# Recognizing a Loop and a Charged Helix on an Mrr Domain

A surface that mixes exposed hydrophobic groups with charges of both signs poses a double problem: a partner must cover the former without stripping water from the latter and leaving them unpaired. The site studied here, on a type IV restriction endonuclease Mrr domain-containing protein from Flavobacteriales, was of this kind. A helix bearing lysines and phenylalanines lay between a largely polar loop and an acidic patch.

Every structure described here was computed, and every verdict on binding came from a prediction of the interface rather than a measurement.

Target sequence: MKINNPKYIRLYINENFEYILSQIYLCYIKMLEDFDCIENNENKIKNRLYKDYLNNQIIRDQLGLNNFLFKTETAFIDDNYNERGYSDIEVIDLKKSFYSTESSYIIECKRLNGKSPLNKSSLYNAYLKEGIDRFVDEKYPTYYGVNGMLGFFVEKTDIEKQCKFFTKFTEYKFISNFEFSYKSKHITKSGKNLTLYHMMLDFSNKIE

Starting minibinder sequence: MTKKEKLFRKLAKLDRKADKILEDAEKDGMDAETFDALWDLDIDISMTIKKLFGVTQEQIDAYVDAEEAKEQ

Modelled complex:
């Protein structure tokens, strides 16, 4: 008899998503090696990561990503048949998709620039309100109680100090060789538990 | 201790003071222009320490925490 223990199921789900994110980190490292310059544009940074790595079959084979299918700009439809929102990156677990339409993780991408929260040019509030809060407000599904954020730092700063202002970060370095990997815990508007995984990816030396 | 070690101790304590100044400015509701300047100063201090000594923020904080415990 298999043990159906909620703690066991949660550990599996977390390890699965942590594996995906660790491979995205390797894509980021390769991306830094492959490009001399990257445009300071949130969607173009995301689309380079998607097109040349996450949706590149050679890279997927090398990184063991064949059980997952990555999509961009996925619409979510509400009970009134209206588009509720569009995700930046959806990661479909292909094995689970044979048995359930609820088979994916959502990853949102936002730029960060290291400016203070009170600076008019700061990207900090957009990371909160147009990133984290979209999950908390359930604009996107949370099928597994976990989802992700990619923070693209586009200006030089002290990422460690910037991240101290994300007061809900409860764990750090969930990727053992990547210091700027954090977790935050939330309660969604309908009362569900949500863990967000954050990867702060520094592009400041590549921005044109 | 060496000259470089003495410098690290001074700068690490300065980093903690800058952190506290920034924290107090937030609590006091300081205007955005002043807060931005203090924010930039705090970042410049920590980045200078990390550039000069190759340390992490965790290492800086651990050092100052140990020193503050001695000073009770």
């Amino acid at each position: 008899m298999k043990i159906n223990n909620p703690k066991y199921i949660r550990l599996y789900i977390n390890e699965n998503f942590e594996y995906i994110l660790s491979q995205i980190y390797l894509c980021y490292i390769k991306m830094l090696e492959d490009f001399d310059c990257i445009e300071n544009n949130e969607n173009k940074i995301k689309n380079r990561l998607y097109k040349d790595y996450l949706n590149n079959q050679i890279i997927r084979d090398q990184l063991g990503l064949n059980n997952f299918l990555f999509k961009t700009e996925t619409a979510f439809i509400d009970d009134n048949y209206n588009e509720r929102g569009y995700s930046d990156i959806e990661v479909i677990d292909l094995k689970k998709s044979f048995y359930s339409t609820e088979s994916s993780y959502i990853i949102e991408c936002k730029r960060l620039n290291g400016k203070s929260p009170l600076n008019k040019s700061s990207l900090y509030n957009a990371y909160l309100k147009e990133g984290i809060d979209r999950f908390v407000d359930e604009k996107y599904p949370t099928y597994y109680g976990v989802n992700g954020m990619l923070g693209f730092f586009v200006e030089k700063t002290d990422i460690e100090k910037q991240c101290k202002f994300f007061t809900k970060f409860t764990e750090y370095k969930f990727i053992s060789n990547f210091e700027f990997s954090y977790k935050s815990k939330h309660i969604t508007k309908s009362g569900k538990n949500l863990t967000l995984y954050h990867m702060m990816l520094d592009f400041s030396n590549k921005i044109e | 201790m060496t000259k470089k070690e003495k410098l690290f101790r001074k700068l690490a304590k300065l980093d903690r003071k800058a952190d506290k100044i920034l924290e107090d400015a937030e609590k006091d509701g300081m205007d955005a222009e002043t807060f931005d300047a203090l924010w930039d100063l705090d970042i410049d201090i920590s980045m200078t320490i990390k550039k000069l000594f190759g340390v992490t923020q965790e290492q800086i904080d651990a050092y100052v925490d140990a020193e503050e415990a001695k000073e009770q």

The binder had three helices and 72 residues, so all residues numbered above 100 belong to the target. Each mutant was made from the best design so far, called the baseline, and compared with it.

## The central helix and its neighbors

The first mutant was D15→T/W39→V/M47→R. In the binder's first helix, D15 had formed a salt bridge with target K161. In the second, M47 had rested on target T157 and D158, while W39 had hydrogen-bonded to the G114 backbone and lain against K115, S116, P117, Q162 and F165. After these replacements, predicted affinity was far lower. No reliable pose emerged. Valine probably could not fill the space of an indole, although the lost charge pair or the new arginine may also have mattered.

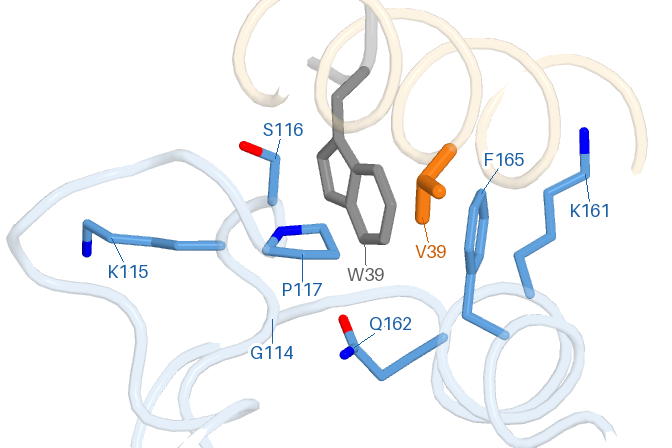
W39→V, laid onto the earlier pose near target G114, P117, Q162 and F165, with the old side chain gray, the new one orange and target residues blue. Throughout, dashed lines are the polar contacts of just the one model drawn; the description keeps to bonds found in a majority of the models.

In D36→M/D42→E/M47→Y, the binder's D36 had been hydrogen-bonded to target S116 and N119, D42 paired with K161, and M47 seated on T157 and D158. Computed binding was much weaker. E42 kept the salt bridge and Y47 the same neighbors, but M36 merely leaned on L118 and N119, and binder D61 lost its bridge to K164. Methionine's inability to reproduce the loop hydrogen bonds was one plausible cost.

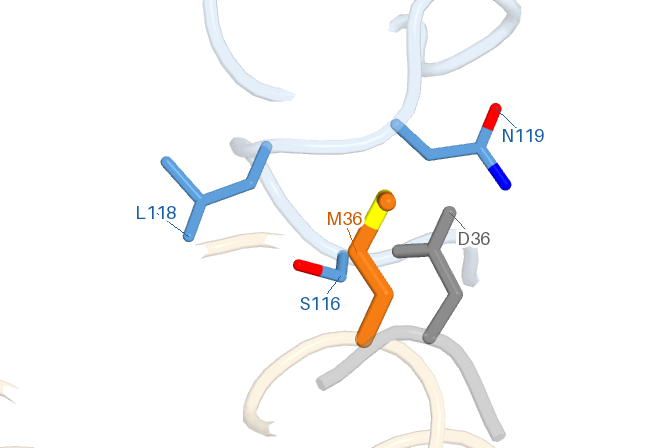
D36→M beside target S116, L118 and N119.

A32→Y/Q57→E altered an alanine that had grazed target L118 and a third-helix glutamine that had touched E160 and K161, with a backbone hydrogen bond to E160. The prediction placed this mutant below the baseline. Yet Y32 reached L118, and E57 kept the backbone bond while pairing with K161 and K164. Its carboxylate also approached target D158, so repulsion may have outweighed the gains.

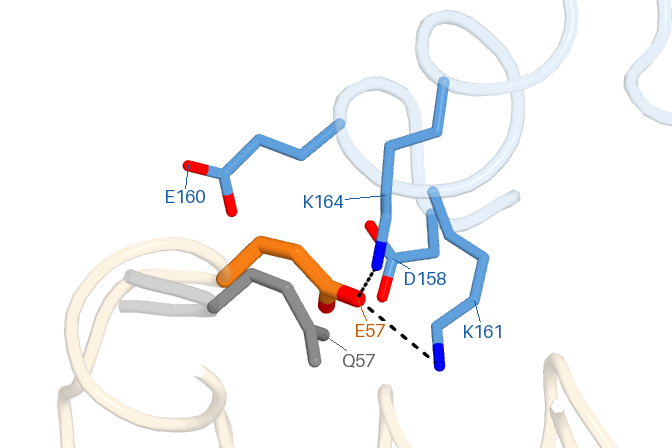
Q57→E among target D158, E160, K161 and K164.

L22→E/D42→I replaced a leucine that had covered target F165 and an aspartate that had paired with K161. With these introduced, modelled binding became far looser. The binder could not be placed with confidence. A charge facing an aromatic ring and a hydrocarbon facing a lysine's charge presumably made poor matches.

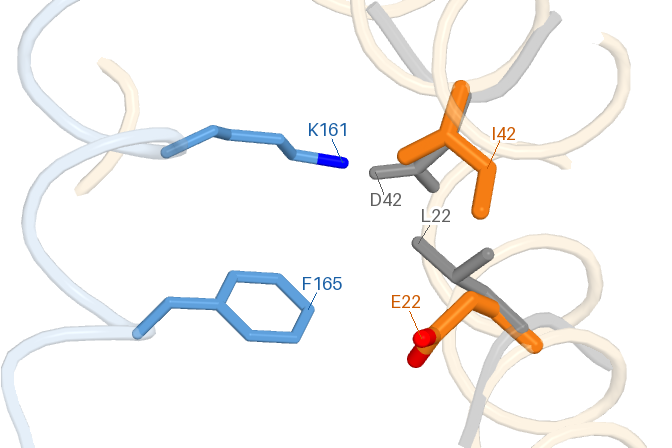
L22→E/D42→I, laid onto the earlier pose, with target K161 and F165.

W39→F/M47→E/Q57→R changed the indole between the target's loop and F165, the methionine on T157 and D158, and the glutamine beside E160 and K161. The combination greatly reduced predicted affinity. No dependable pose was found. Phenylalanine lacks the indole's hydrogen-bond donor, and E47 and R57 could each have met a like charge, but these possibilities were not separated.

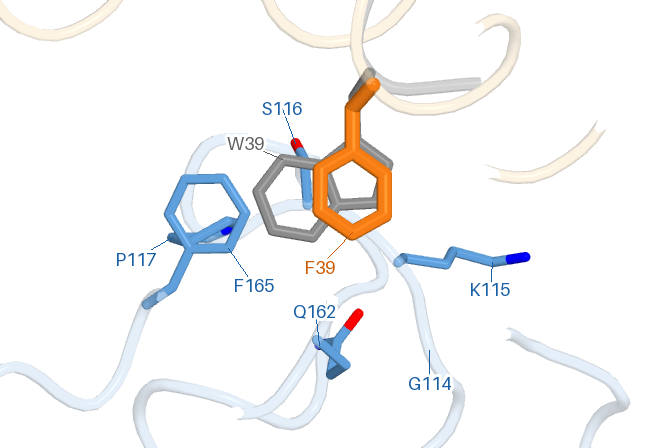
W39→F with target G114, S116, P117, Q162 and F165.

## The two ends of the target helix

In E26→Y/D42→E/T56→R, binder E26 had only brushed target F165, D42 had paired with K161, and the loop residue T56 had scarcely reached E160 and E179. The takeaway was that predicted binding improved, and all three replacements entered the baseline. Y26 lay against F165 and F169, E42 added packing to its K161 bridge, and R56 formed a salt bridge with E160. Turning two marginal positions into complementary contacts probably helped, though no single replacement could be credited.

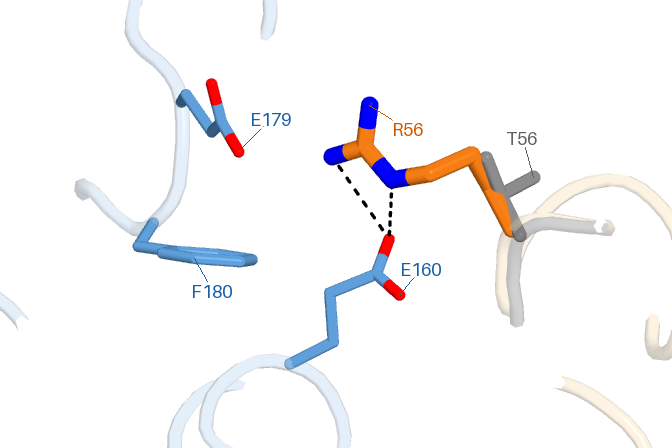
T56→R near target E160, E179 and F180.

E42→D/I43→T/M47→N shortened the acid paired with target K161 and replaced two nonpolar residues: I43, against D158 and K161, and M47, by then spanning K156, T157 and D158. After this change, expected affinity was much lower. D42 retained its contacts, whereas T43 and N47 hardly met the target. This suggested that even a charged patch needed nonpolar side chains long enough to lie against it.

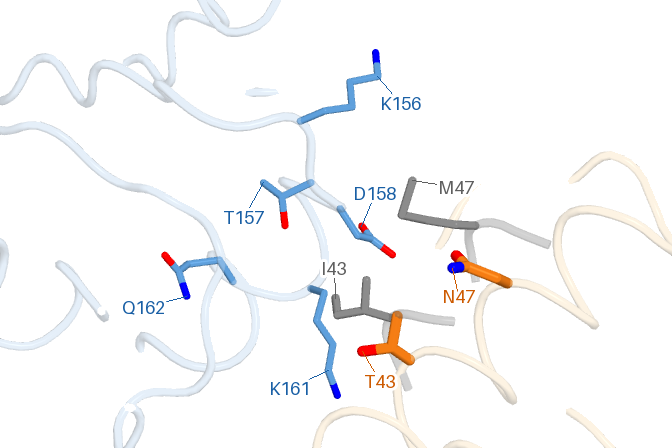
M47→N and I43→T facing target K156, T157, D158 and K161.

Y26→A/D61→K removed the ring on target F165 and F169 and reversed the charge paired with K164. The computation gave weaker binding. Neither new residue held a lasting contact, and binder F35 lost touch with F165. Lost aromatic cover, the broken salt bridge or both could have been responsible.

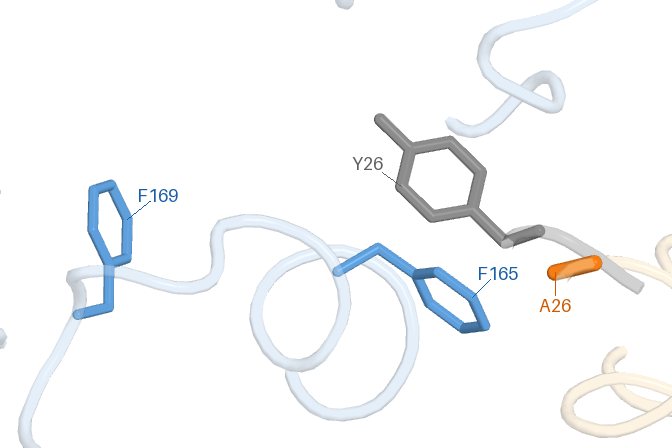
Y26→A opposite target F165 and F169.

## The polar loop and the charged flank

F35→I/W39→E replaced two binder aromatics: F35, on target S116, L118 and F165, and W39, bonded to the G114 backbone between loop and helix. The mutant was predicted to fall far below the baseline. The pose shifted, with E39 hydrogen-bonding to N119 and the S116 backbone and I35 just skimming N119. Binder D36 also lost its bond to S116. New polar contacts apparently could not make up for the missing rings.

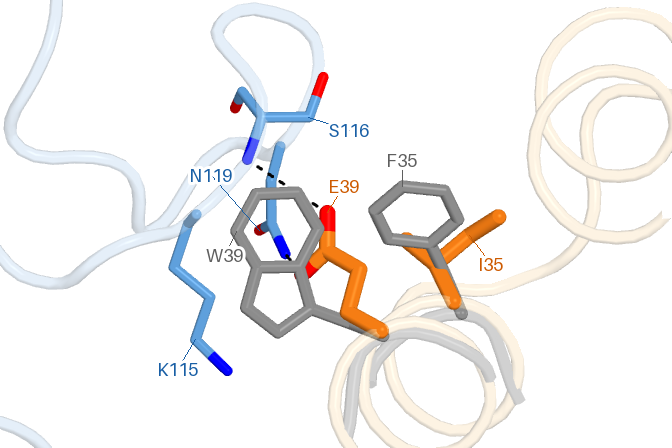
W39→E and F35→I, with the old binder laid onto the new pose, near target K115, S116 and N119.

In K10→R/I43→L/R56→T, binder K10 had made no persistent contact, I43 had pressed on target D158 and K161, and R56 had paired with E160. Introducing the three gave looser modelled binding. R10 remained unengaged, L43 only grazed its surroundings, and T56 lost the salt bridge. Besides that loss, the different branching of leucine may have fitted the surface less closely.

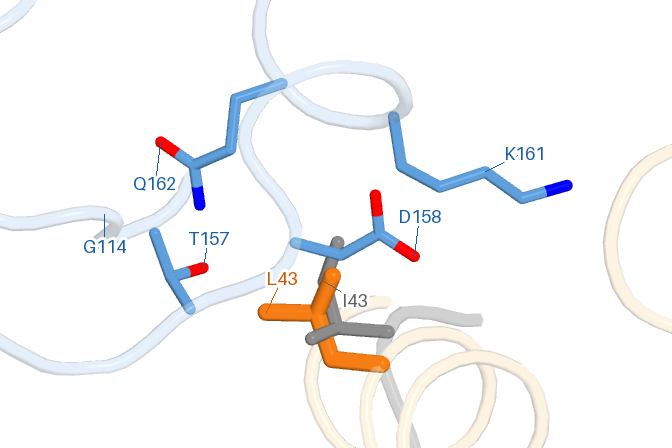
I43→L near target G114, T157, D158, K161 and Q162.

D15→N/Y26→K/D61→Y removed the acids paired with target K161 and K164, along with the ring on F165 and F169. These replacements sharply reduced computed affinity. N15 and K26 made only glancing contacts, Y61 hydrogen-bonded to K161, and binder E58 came near the like charge of target E171. Losing acids and adding a lysine probably suited this lysine-rich helix poorly, as did uncovering its phenylalanines.

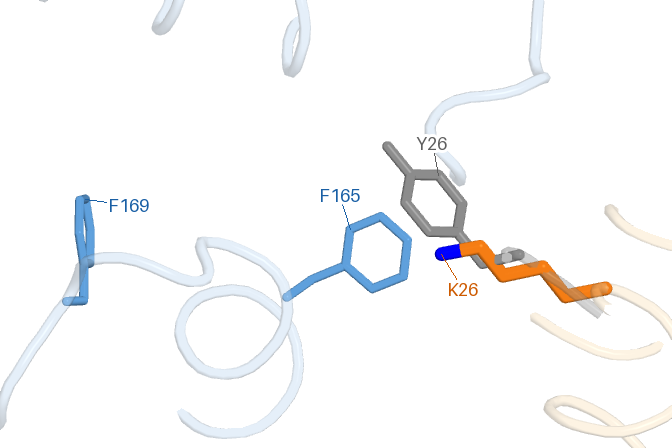
Y26→K beside target F165 and F169.

M47→F/R56→Q changed the methionine along target K156, T157 and D158 and the arginine paired with E160. The upshot was that predicted binding deteriorated. F47 kept T157 and D158 but not K156, and Q56 barely reached E160. A rigid ring may have followed this surface less well than a flexible chain, though the lost positive charge was an equally plausible cause.

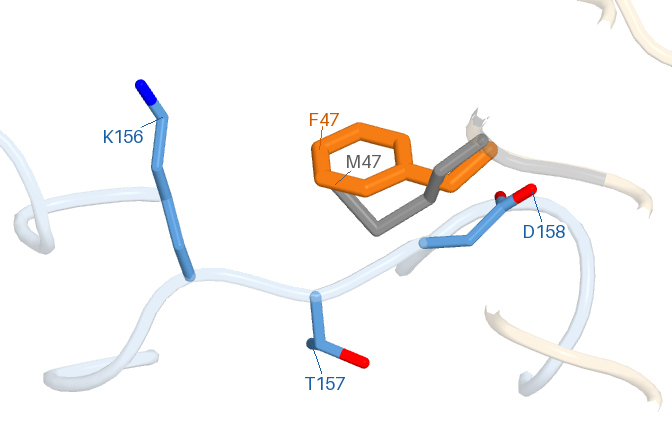
M47→F along target K156, T157 and D158.

K50→I/R56→F replaced a lysine that had bridged target D158 and E160 and the arginine that had shared E160. Afterward, modelled affinity was far lower. The prediction settled on no trustworthy pose. Hydrophobic groups would likely have left the target's acidic patch without countercharges.

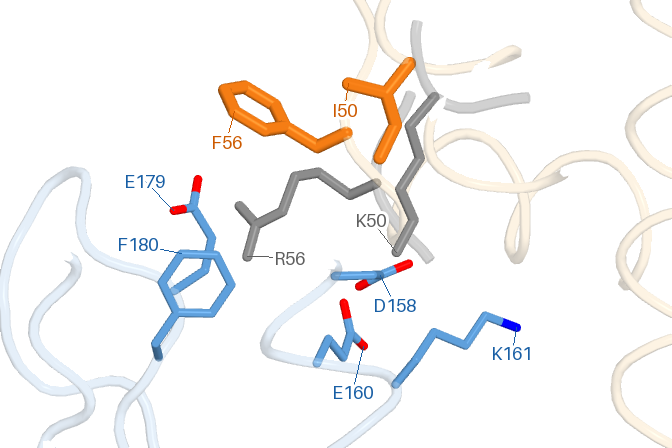
R56→F and K50→I with target D158, E160, K161 and E179.

## The groove between loop and helix

W39→Y/R56→K exchanged the indole bonded to the target's G114 backbone and the arginine bridging E160. Computed binding was tighter, and both replacements were carried into the baseline. Y39 kept the indole's packing partners, added F169, and hydrogen-bonded to Q162 instead of G114. Nearby, binder L22 reached F169, F35 reached P117, and Y26 bonded to the F169 backbone, although Y26 and F35 both left F165. Because K56 only brushed E160 and E179, the rearrangement around the tyrosine seemed the likelier source of the gain, though it was not tested alone. The salt bridge from position 56 was evidently dispensable in this setting.

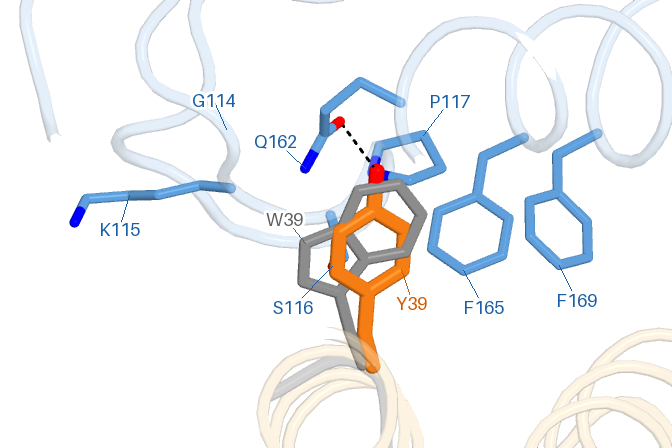
W39→Y among target G114, P117, Q162, F165 and F169.

In F35→H/Y39→H, binder F35 had covered target S116, P117, L118 and F169, and Y39 had spanned the groove to bond with Q162. The prediction ranked this mutant far beneath the baseline. H39 still bonded to Q162 but packed only against S116 and F165, H35 retained only L118, and binder L22 lost both target phenylalanines. The hydrogen bond thus seemed insufficient without the larger, less polar rings.

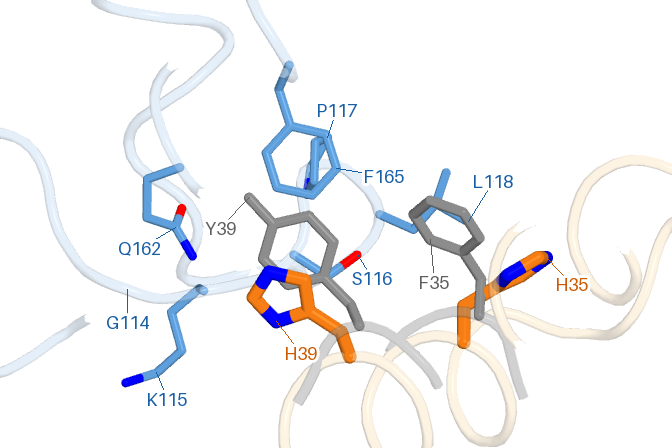
Y39→H and F35→H with target S116, P117, L118, Q162 and F165.

Y26→F/M30→S/F35→Y altered the tyrosine bonded to the target's F169 backbone, a loop methionine that had grazed L118, and the ring covering S116, P117, L118 and F169. With these in place, expected binding was much looser. F26 moved to L118, S30 held no stable contact, and Y35 kept only S116 and L118. Binder D19 lost its bridges to K161 and K168, and L22 left F165. The Y26 hydroxyl may have helped position the first helix, although the other replacements could also have disturbed it.

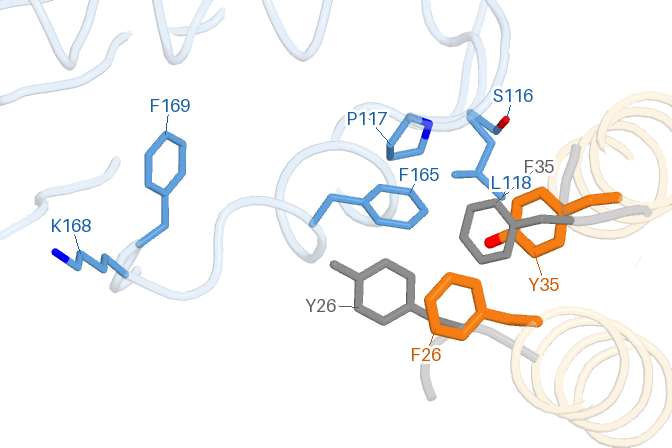
F35→Y and Y26→F near target S116, P117, L118 and F169.

E23→N/Y39→F removed an acid paired with target K168 and the hydroxyl bonded to Q162. The pair reduced predicted affinity. F39 preserved most of the packing but lost the hydrogen bond and F169, N23 only skimmed K164 and F165, and binder D61 parted from K164. The hydroxyl and the charge both plausibly contributed.

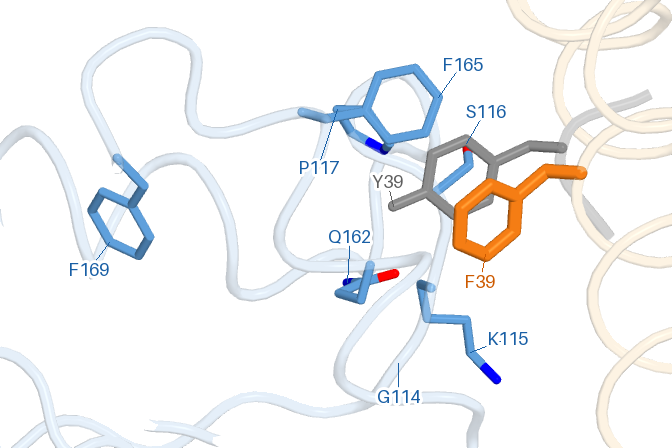
Y39→F among target S116, P117, Q162, F165 and F169.

D19→E/Y26→M/Y39→L lengthened the acid bridging target K161 and K168 and replaced the tyrosines bonded to the F169 backbone and Q162. The conclusion was that modelled binding deteriorated greatly. E19 paired with K161 and K164, M26 rested on F165, and L39 touched only S116 and F166, while binder E23 lost K168. Aliphatic side chains probably could not replace the tyrosines' combination of flat surface and hydrogen bonding.

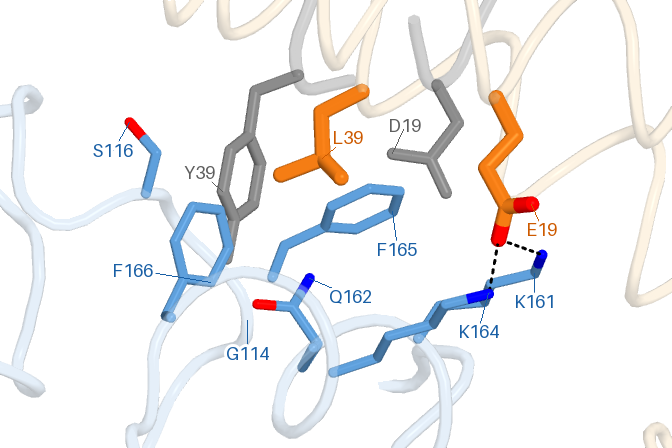
Y39→L and D19→E with target S116, K161, K164, F165 and F166.

## The interface as a whole

The best design overall carried E26→Y/W39→Y/D42→E/T56→K relative to the start. It was predicted to bind better than the starting design, and its interface was modelled with confidence.

Final sequence: MTKKEKLFRKLAKLDRKADKILEDAYKDGMDAETFDALYDLEIDISMTIKKLFGVKQEQIDAYVDAEEAKEQ

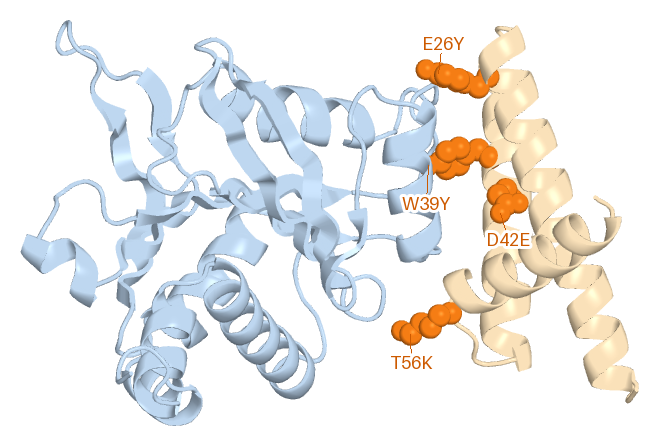
The whole final complex, with the target pale blue, the binder pale orange and side chains that differ from the start as orange spheres.

Because every mutant combined replacements, preferences at single positions remained inferences. At the center, the predictions favored large aromatics able to donate a hydrogen bond: tyrosine at binder position 39, reaching target Q162, and tyrosine at 26, reaching the F169 backbone. Nonpolar L22 and F35 completed the cover over the target's phenylalanines and loop, while D36 supplied hydrogen bonds to S116 and N119.

Around this center, they favored acids at binder positions 15, 19, 23, 42 and 61, facing target K161, K164 and K168. The acidic patch at D158 and E160 was best met by positive K50, neutral polar S46 and Q57, and close packing from I43 and M47. Both improved designs had a basic residue at 56, though a salt bridge there was not required.

The predictions disfavored designs that shrank or removed the central rings, made the nonpolar contacts polar, stripped countercharges from either charged patch, or placed an acid near target D158.